# A nanobody against a rhodanese-like protein

The starting design is a nanobody that lies across a mostly helical face of its target, a rhodanese-like domain-containing protein from Clostridiaceae.

Target sequence: MYKDIDITESIKLIDENKDLIILDVRTEEEYKEDGYIKNAKLIPLGRLLFSIDELDGYEDSPILVYCRRGSRSMQACEILEDNGFTELYNMMGGFSKLVNEGPKELWNK

Starting nanobody: QVQLQESGGGLVQAGGSLRLSCAASGSITDDDLLGWYRQAPGKQREFVAISYREKTFVAGSVKGRFTISRDNAKNTVYLQMNSLEPEDTAVYYCNVVRGSDEYWGQGTQVTVSA

Predicted structure:
């Protein structure tokens, strides 16, 4: 079961958890053009659908999943849950909300 | 720019079926990520199904009952909904992600009576 968390909870999780995997499921174009959370691993949702093995070894790691506004990351969390991932967080509001409301030092453009 | 219009919603008794359509104003290609979402009154919008190239994935709550499909020649995305339950009552939205752009339809109401 994955947990929806808001931007404030997401920022706290990033700051306090050194083992956190940050998973960006946006498109490559969004990653390049809009920026991304520092240290995020990019696996676009379409690619994740075909290649869950890109996350082999992280099934029990804490994973924060984000997309632009939270819809695609919800889908990604369900896919990962079906594949045995045990500690999943969906960032509500996505990258757009983080850029508008969160600290600038968390992301690159 | 893509405009999306859902249709095919309506009132149906439990156990029945509906097929939703989503007509796109422009071409749909295999590189488009297509999806269906739904939102019931007072609840968060939730994922229903996605289609990307030859693969599909449906939410656990509708697995075995709902099927997403696409017809790129007709620029249309479909959601076949079988064995409908009152809990499936919601506004259903189609969605297309293309490059840096995300497009949503206006939604179509599905109401399942006991």
């Amino acid at each position: 079961m994955y947990k929806d968390i808001d931007i404030t909870e997401s920022i706290k999780l990033i700051d306090e958890n050194k083992d956190l995997i940050i998973l960006d499921v946006r498109t490559e174009e969004e990653y390049k053009e809009d920026g991304y959370i520092k240290n995020a691993k990019l696996i676009p949702l379409g690619r994740l659908l075909f290649s869950i093995d890109e996350l082999d070894g992280y099934e029990d790691s804490p994973i924060l999943v984000y997309c632009r506004r939270g819809s695609r990351s919800m889908q990604a969390c369900e896919i990962l849950e079906d594949n045995g991932f045990t500690e999943l967080y969906n960032m509500m509001g996505g990258f757009s909300k983080l850029v508008n409301e969160g600290p600038k030092e968390l992301w690159n453009k | 720019q893509v405009q999306l219009q859902e249709s095919g919603g309506g009132l149906v008794q439990a156990g029945g079926s509906l097929r939703l359509s989503c007509a796109a104003s422009g071409s749909i290609t295999d590189d488009d990520l297509l999806g269906w979402y739904r939102q019931a009154p007072g609840k968060q919008r939730e994922f229903v199904a996605i289609s990307y190239r030859e693969k599909t994935f449906v939410a656990g709550s509708v697995k075995g009952r709902f099927t997403i499909s696409r017809d790129n020649a007709k620029n249309t995305v479909y959601l076949q909904m079988n064995s409908l339950e009152p809990e499936d009552t919601a506004v259903y939205y189609c969605n297309v992600v293309r490059g840096s752009d995300e497009y949503w339809g206006q939604g179509t109401q599905v109401t399942v009576s006991a």

Residues are numbered sequentially along each chain, without an antibody numbering scheme. The binder's CDR2 covers a hydrophobic patch around target L49 and F50, while its framework residues Y37, F47 and W104 rest on the helical stretch from target S71 to E78. CDR3 reaches target R72 and the loop residues T27 and R68.

Every structure here is predicted, and every verdict on binding is computed from those structures rather than measured. Each variant is built on, and compared with, the best design so far, called the working design.

## The CDR3 tip and the CDR2 patch

Q: Binder S100, in CDR3, hydrogen-bonds to target E33 and makes a backbone hydrogen bond with R68. True or false: S100->T weakens predicted binding.

A: True, and by a lot. The variant has no reliable pose. Threonine keeps the hydroxyl, so its extra methyl group may crowd the site or strain the loop.

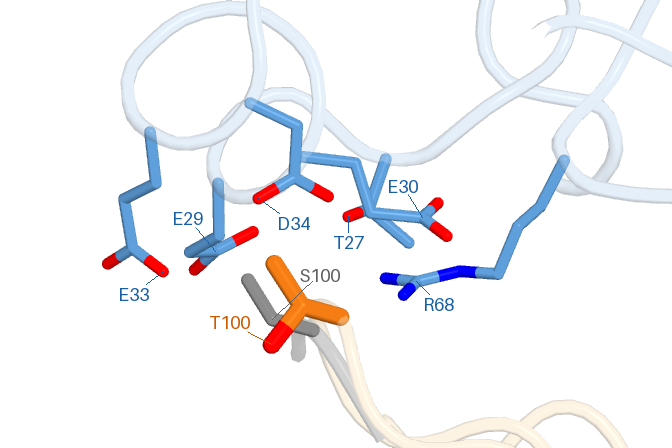
S100->T on the earlier pose near target E33 and R68, with the old side chain gray, the new one orange and target residues blue. The close-ups each come from a single predicted structure, whose polar contacts are dashed; the description keeps to bonds found in a majority of the models.

Q: Binder Y52, in CDR2, lies against target G46 and F50. Could you check whether Y52->R gives the target a stronger predicted partner?

A: No, a much weaker one, which cannot be placed with confidence. A flexible, charged side chain probably makes a poor substitute for a flat ring beside F50.

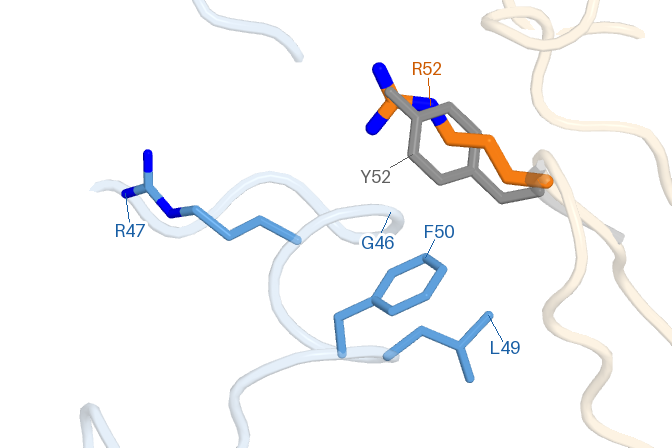
Y52->R on the earlier pose, with target G46, R47 and F50.

Q: I need a binder at least as good as the working design, whose G99 in CDR3 makes a backbone hydrogen bond with target T27. Is G99->L predicted to clear that bar?

A: No, it falls far short, and its position on the target is uncertain. Glycine lets a backbone approach closely, and leucine may prevent that.

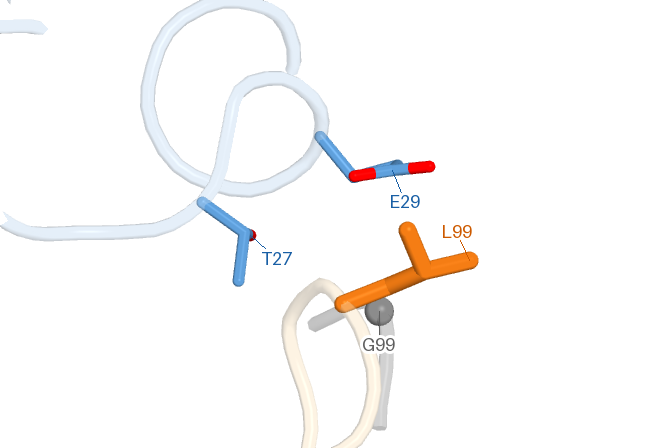
G99->L on the earlier pose, beside target T27 and E29.

Q: Y52->G removes the binder ring that touches target G46 and F50. Would this count as affinity maturation in the model?

A: No, predicted affinity erodes sharply, and no dependable pose emerges. Since this edit adds neither charge nor bulk, the tyrosine itself seems to matter, though glycine may also loosen the loop.

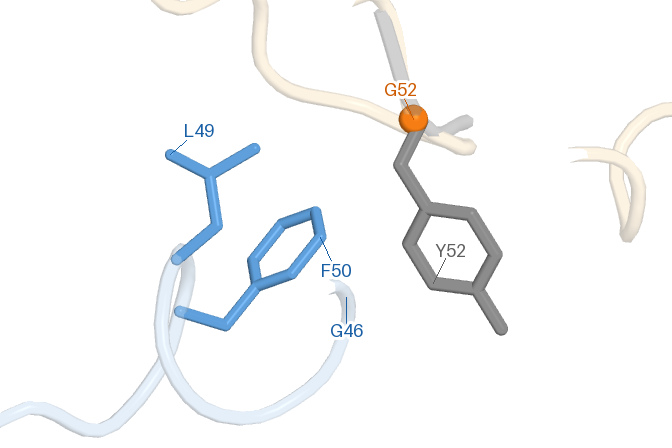
Y52->G on the earlier pose, with target G46, L49 and F50.

Q: Binder K55, in CDR2, leans on target L49 and F50. True or false: K55->L makes a weaker binder in the prediction.

A: True, it is weaker, with an unsettled pose. Leucine looks suited to a hydrophobic patch, but lysine may do better by laying its long carbon chain there while its charged end stays in water.

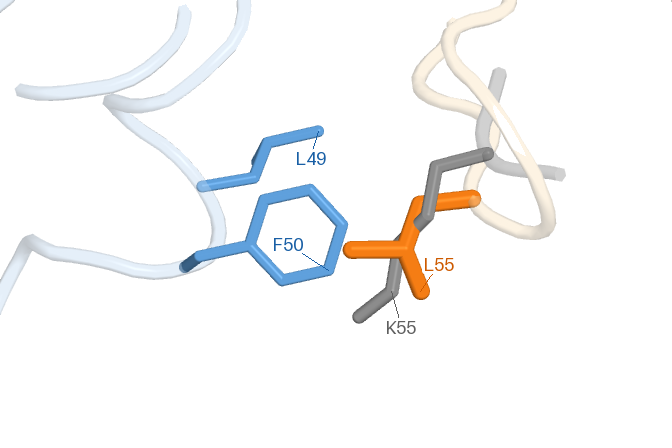
K55->L beside target L49 and F50.

Q: K55->V puts a shorter side chain at that same contact with target L49 and F50. Does the target gain a stronger predicted partner?

A: No, a weaker one, again without a trustworthy pose. Like leucine, valine is branched and uncharged, so reach, flexibility or charge could be what is missing.

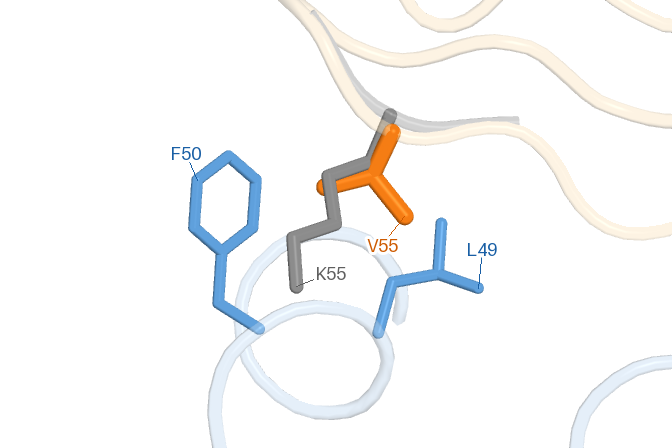
K55->V next to target L49 and F50.

Q: S100->N puts an amide where the binder's serine bonds to target E33 and R68. Is this variant expected to match the working design or better it?

A: No, it falls well below, and the model cannot settle its placement. Asparagine can donate hydrogen bonds too, so polarity alone is apparently not enough.

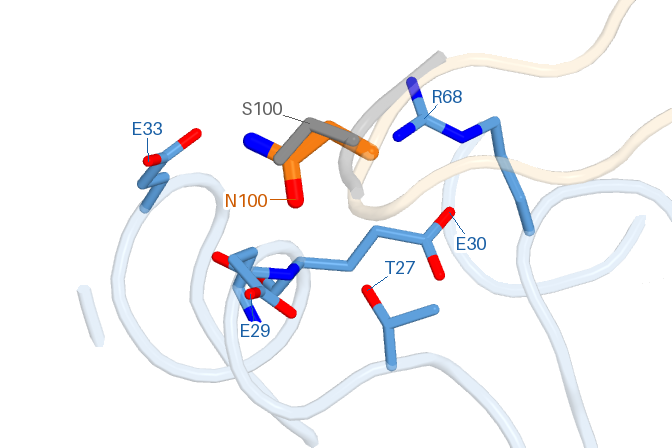
S100->N on the earlier pose, near target E30, E33 and R68.

Q: G99->A adds just a methyl group where the binder's backbone meets target T27. Is this predicted to mature affinity?

A: No, computed affinity drops steeply and the pose is doubtful. When so small an addition costs this much, the likely cause is very tight space or a backbone shape that favors glycine.

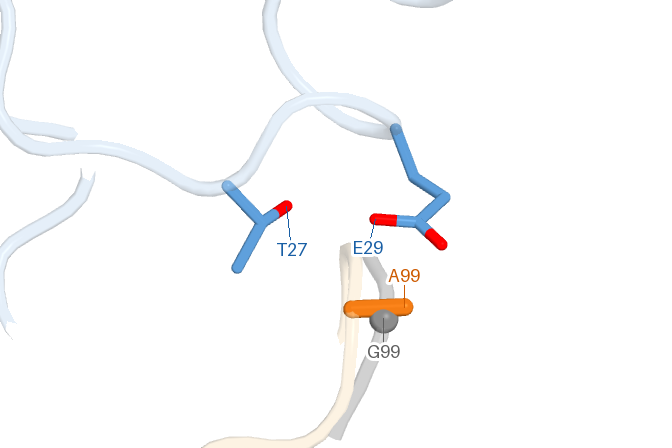
G99->A on the earlier pose, facing target T27 and E29.

Q: S100->D places a negative charge at the binder's contact with target E33 and R68. True or false: predicted binding weakens.

A: True, it weakens greatly, leaving no credible pose. Nearby target E29, E30 and E33 may repel aspartate. Neutral threonine and asparagine fare badly too, however, so size is the simpler shared explanation.

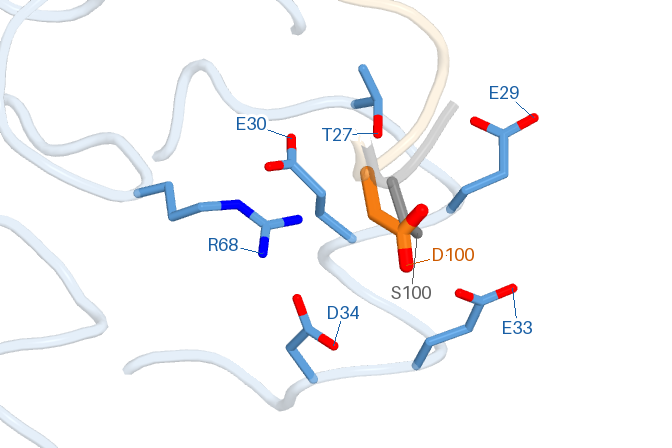
S100->D on the earlier pose, among target E29, E30, E33 and R68.

Q: Y52->H offers a different ring to target G46 and F50, where the binder's tyrosine sits. Could you check whether this makes a stronger predicted partner?

A: No, a weaker one, with an uncertain pose. The loss is milder than with arginine or glycine, which suggests that a smaller, more polar ring does part of tyrosine's job.

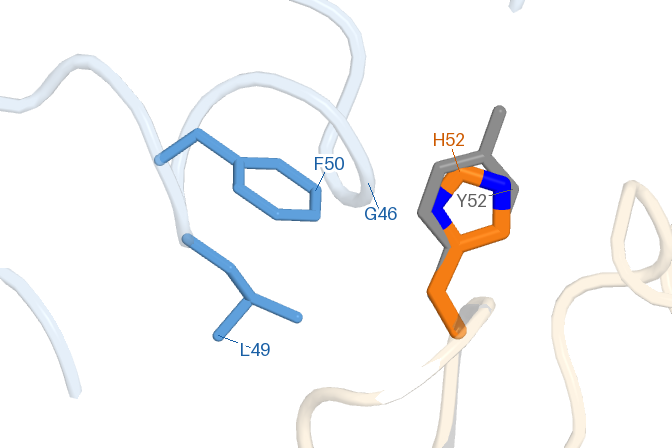
Y52->H with target G46, L49 and F50.

## Around target L45, Q75 and T27

Q: Binder L33, in CDR1, touches target L45 and R72. If I need predicted binding at least equal to the working design's, will L33->M do?

A: No, it falls short, and no firm pose is found. Methionine is also hydrophobic, so leucine's compact, branched shape may be what suits this spot.

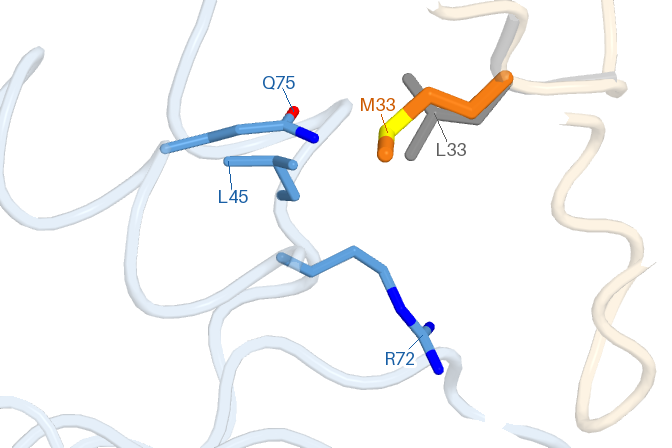
L33->M on the earlier pose, near target L45, R72 and Q75.

Q: G99->N adds a polar side chain at the binder's backbone contact with target T27. Would the model call this affinity-maturing?

A: No, predicted affinity falls heavily and the placement is unreliable. Asparagine can often adopt glycine-like backbone angles, so this result, alongside alanine and leucine, hints at a lack of room.

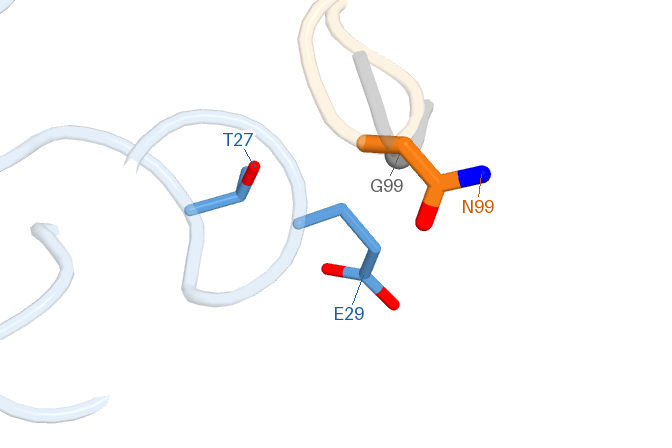
G99->N on the earlier pose, beside target T27 and E29.

Q: Binder I50, in CDR2, sits against target L45, L49 and Q75. True or false: I50->T weakens predicted binding.

A: False, it becomes a far stronger binder in the prediction, and this variant is now the working design. T50 gives up L45, still touches L49 and Q75, and adds a hydrogen bond to Q75. Threonine keeps isoleucine's branching while supplying a hydroxyl, which probably suits this border between hydrophobic and polar surface.

The neighbors adjust as well. Binder Y52 gains contact with target L49, and binder G60 makes a backbone hydrogen bond with E78. Binder Y37 loses its packing and hydrogen bond with target Q75, and binder K55 leaves L49.

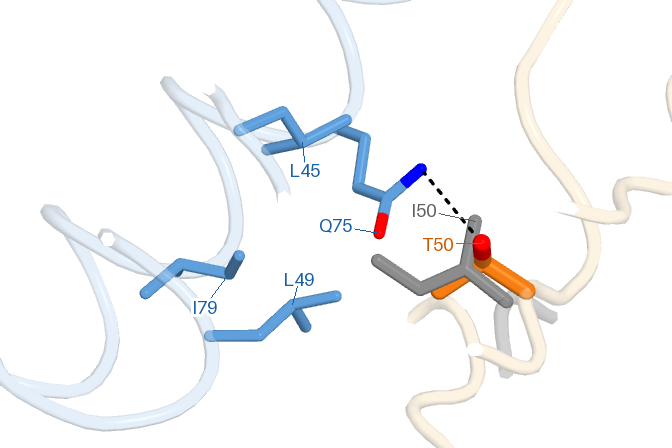
I50->T among target L45, L49, Q75 and I79.

## Around target F50

Q: In the working design, which carries T50, binder E54 in CDR2 touches target F50. Does E54->F give the target a stronger predicted partner?

A: No, a weaker one. F54 still touches F50, and binder K55 regains target L49, so the contacts do not explain the loss. Perhaps this position is exposed enough to prefer a charged side chain.

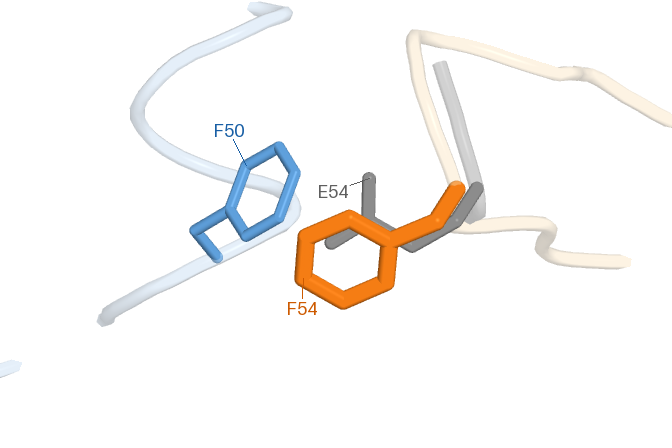
E54->F beside target F50.

Q: Binder K55 now touches only target F50. Is K55->Y predicted to be at least as good as the working design?

A: No, it misses by a wide margin. Y55 keeps the contact with F50, but binder Y52 loses both L49 and F50, and binder R53 loses F50. The new ring seems to displace its neighbors. Along with leucine and valine, this points to lysine's slender, flexible chain as the better fit.

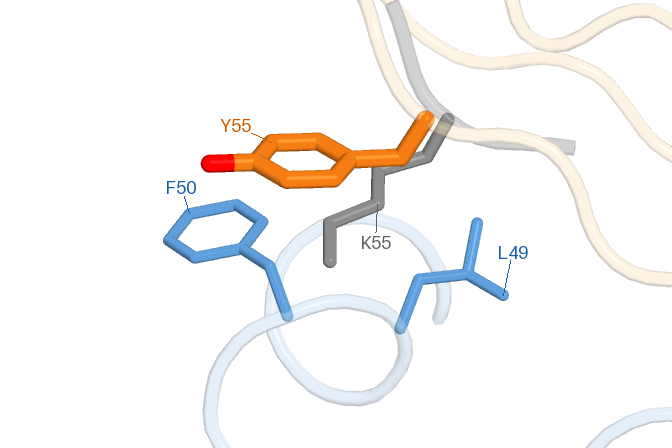
K55->Y with target L49 and F50.

## CDR3 and target R72

Q: Binder V97, in CDR3, rests against target R72. Would V97->Q be a predicted affinity-maturing edit?

A: Yes, computed affinity rises greatly, and the edit joins T50 in the working design. Q97 still lies against R72 and now hydrogen-bonds to it, probably because glutamine has both the reach and the acceptor oxygen that valine lacks.

Elsewhere, binder Y37 gains contact with target M74 and recovers its hydrogen bond to Q75, while binder K63 forms a salt bridge with D82. Binder G99 and S100 lose their hydrogen bonds to target T27, E33 and R68, so the gain may reflect a wider resettling of the interface.

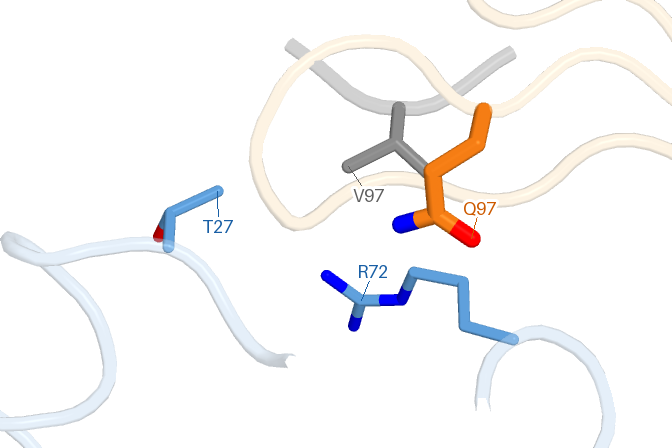
V97->Q with target R72 and T27.

## What the target wants

The best design overall carries I50->T and V97->Q. It has a confidently modelled interface and is predicted to bind far better than the start.

Final nanobody: QVQLQESGGGLVQAGGSLRLSCAASGSITDDDLLGWYRQAPGKQREFVATSYREKTFVAGSVKGRFTISRDNAKNTVYLQMNSLEPEDTAVYYCNVQRGSDEYWGQGTQVTVSA

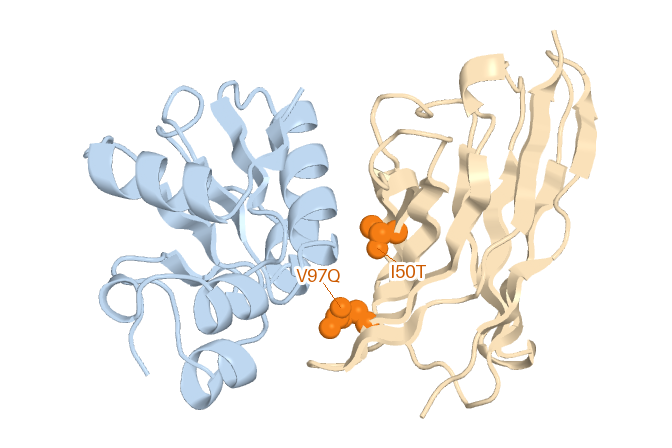
The final complex, with the target pale blue, the binder pale orange and the side chains that differ from the start as orange spheres.

The predictions favor polar side chains that both pack and hydrogen-bond at two binder positions: a small threonine at 50 for target Q75, and a longer glutamine at 97 for target R72. Binder Y37, F47, F57, G60, K63, E102 and W104 support them along the target's S71 to D82 stretch, though these positions are untested.

On the hydrophobic patch, the predictions favor a large aromatic ring at binder Y52, facing target G46, L49 and F50, with binder L33 against L45. Binder E54 and K55 are best left long and charged, as every more hydrophobic replacement tried there lowers predicted binding.

At the CDR3 tip, the predictions favor keeping G99 and S100 small. That evidence comes from the starting design, and their original hydrogen bonds are absent from the final one, so the loop's shape may matter more than those bonds. The edits to avoid are those that enlarge this tip, replace Y52 or crowd target F50 with extra rings.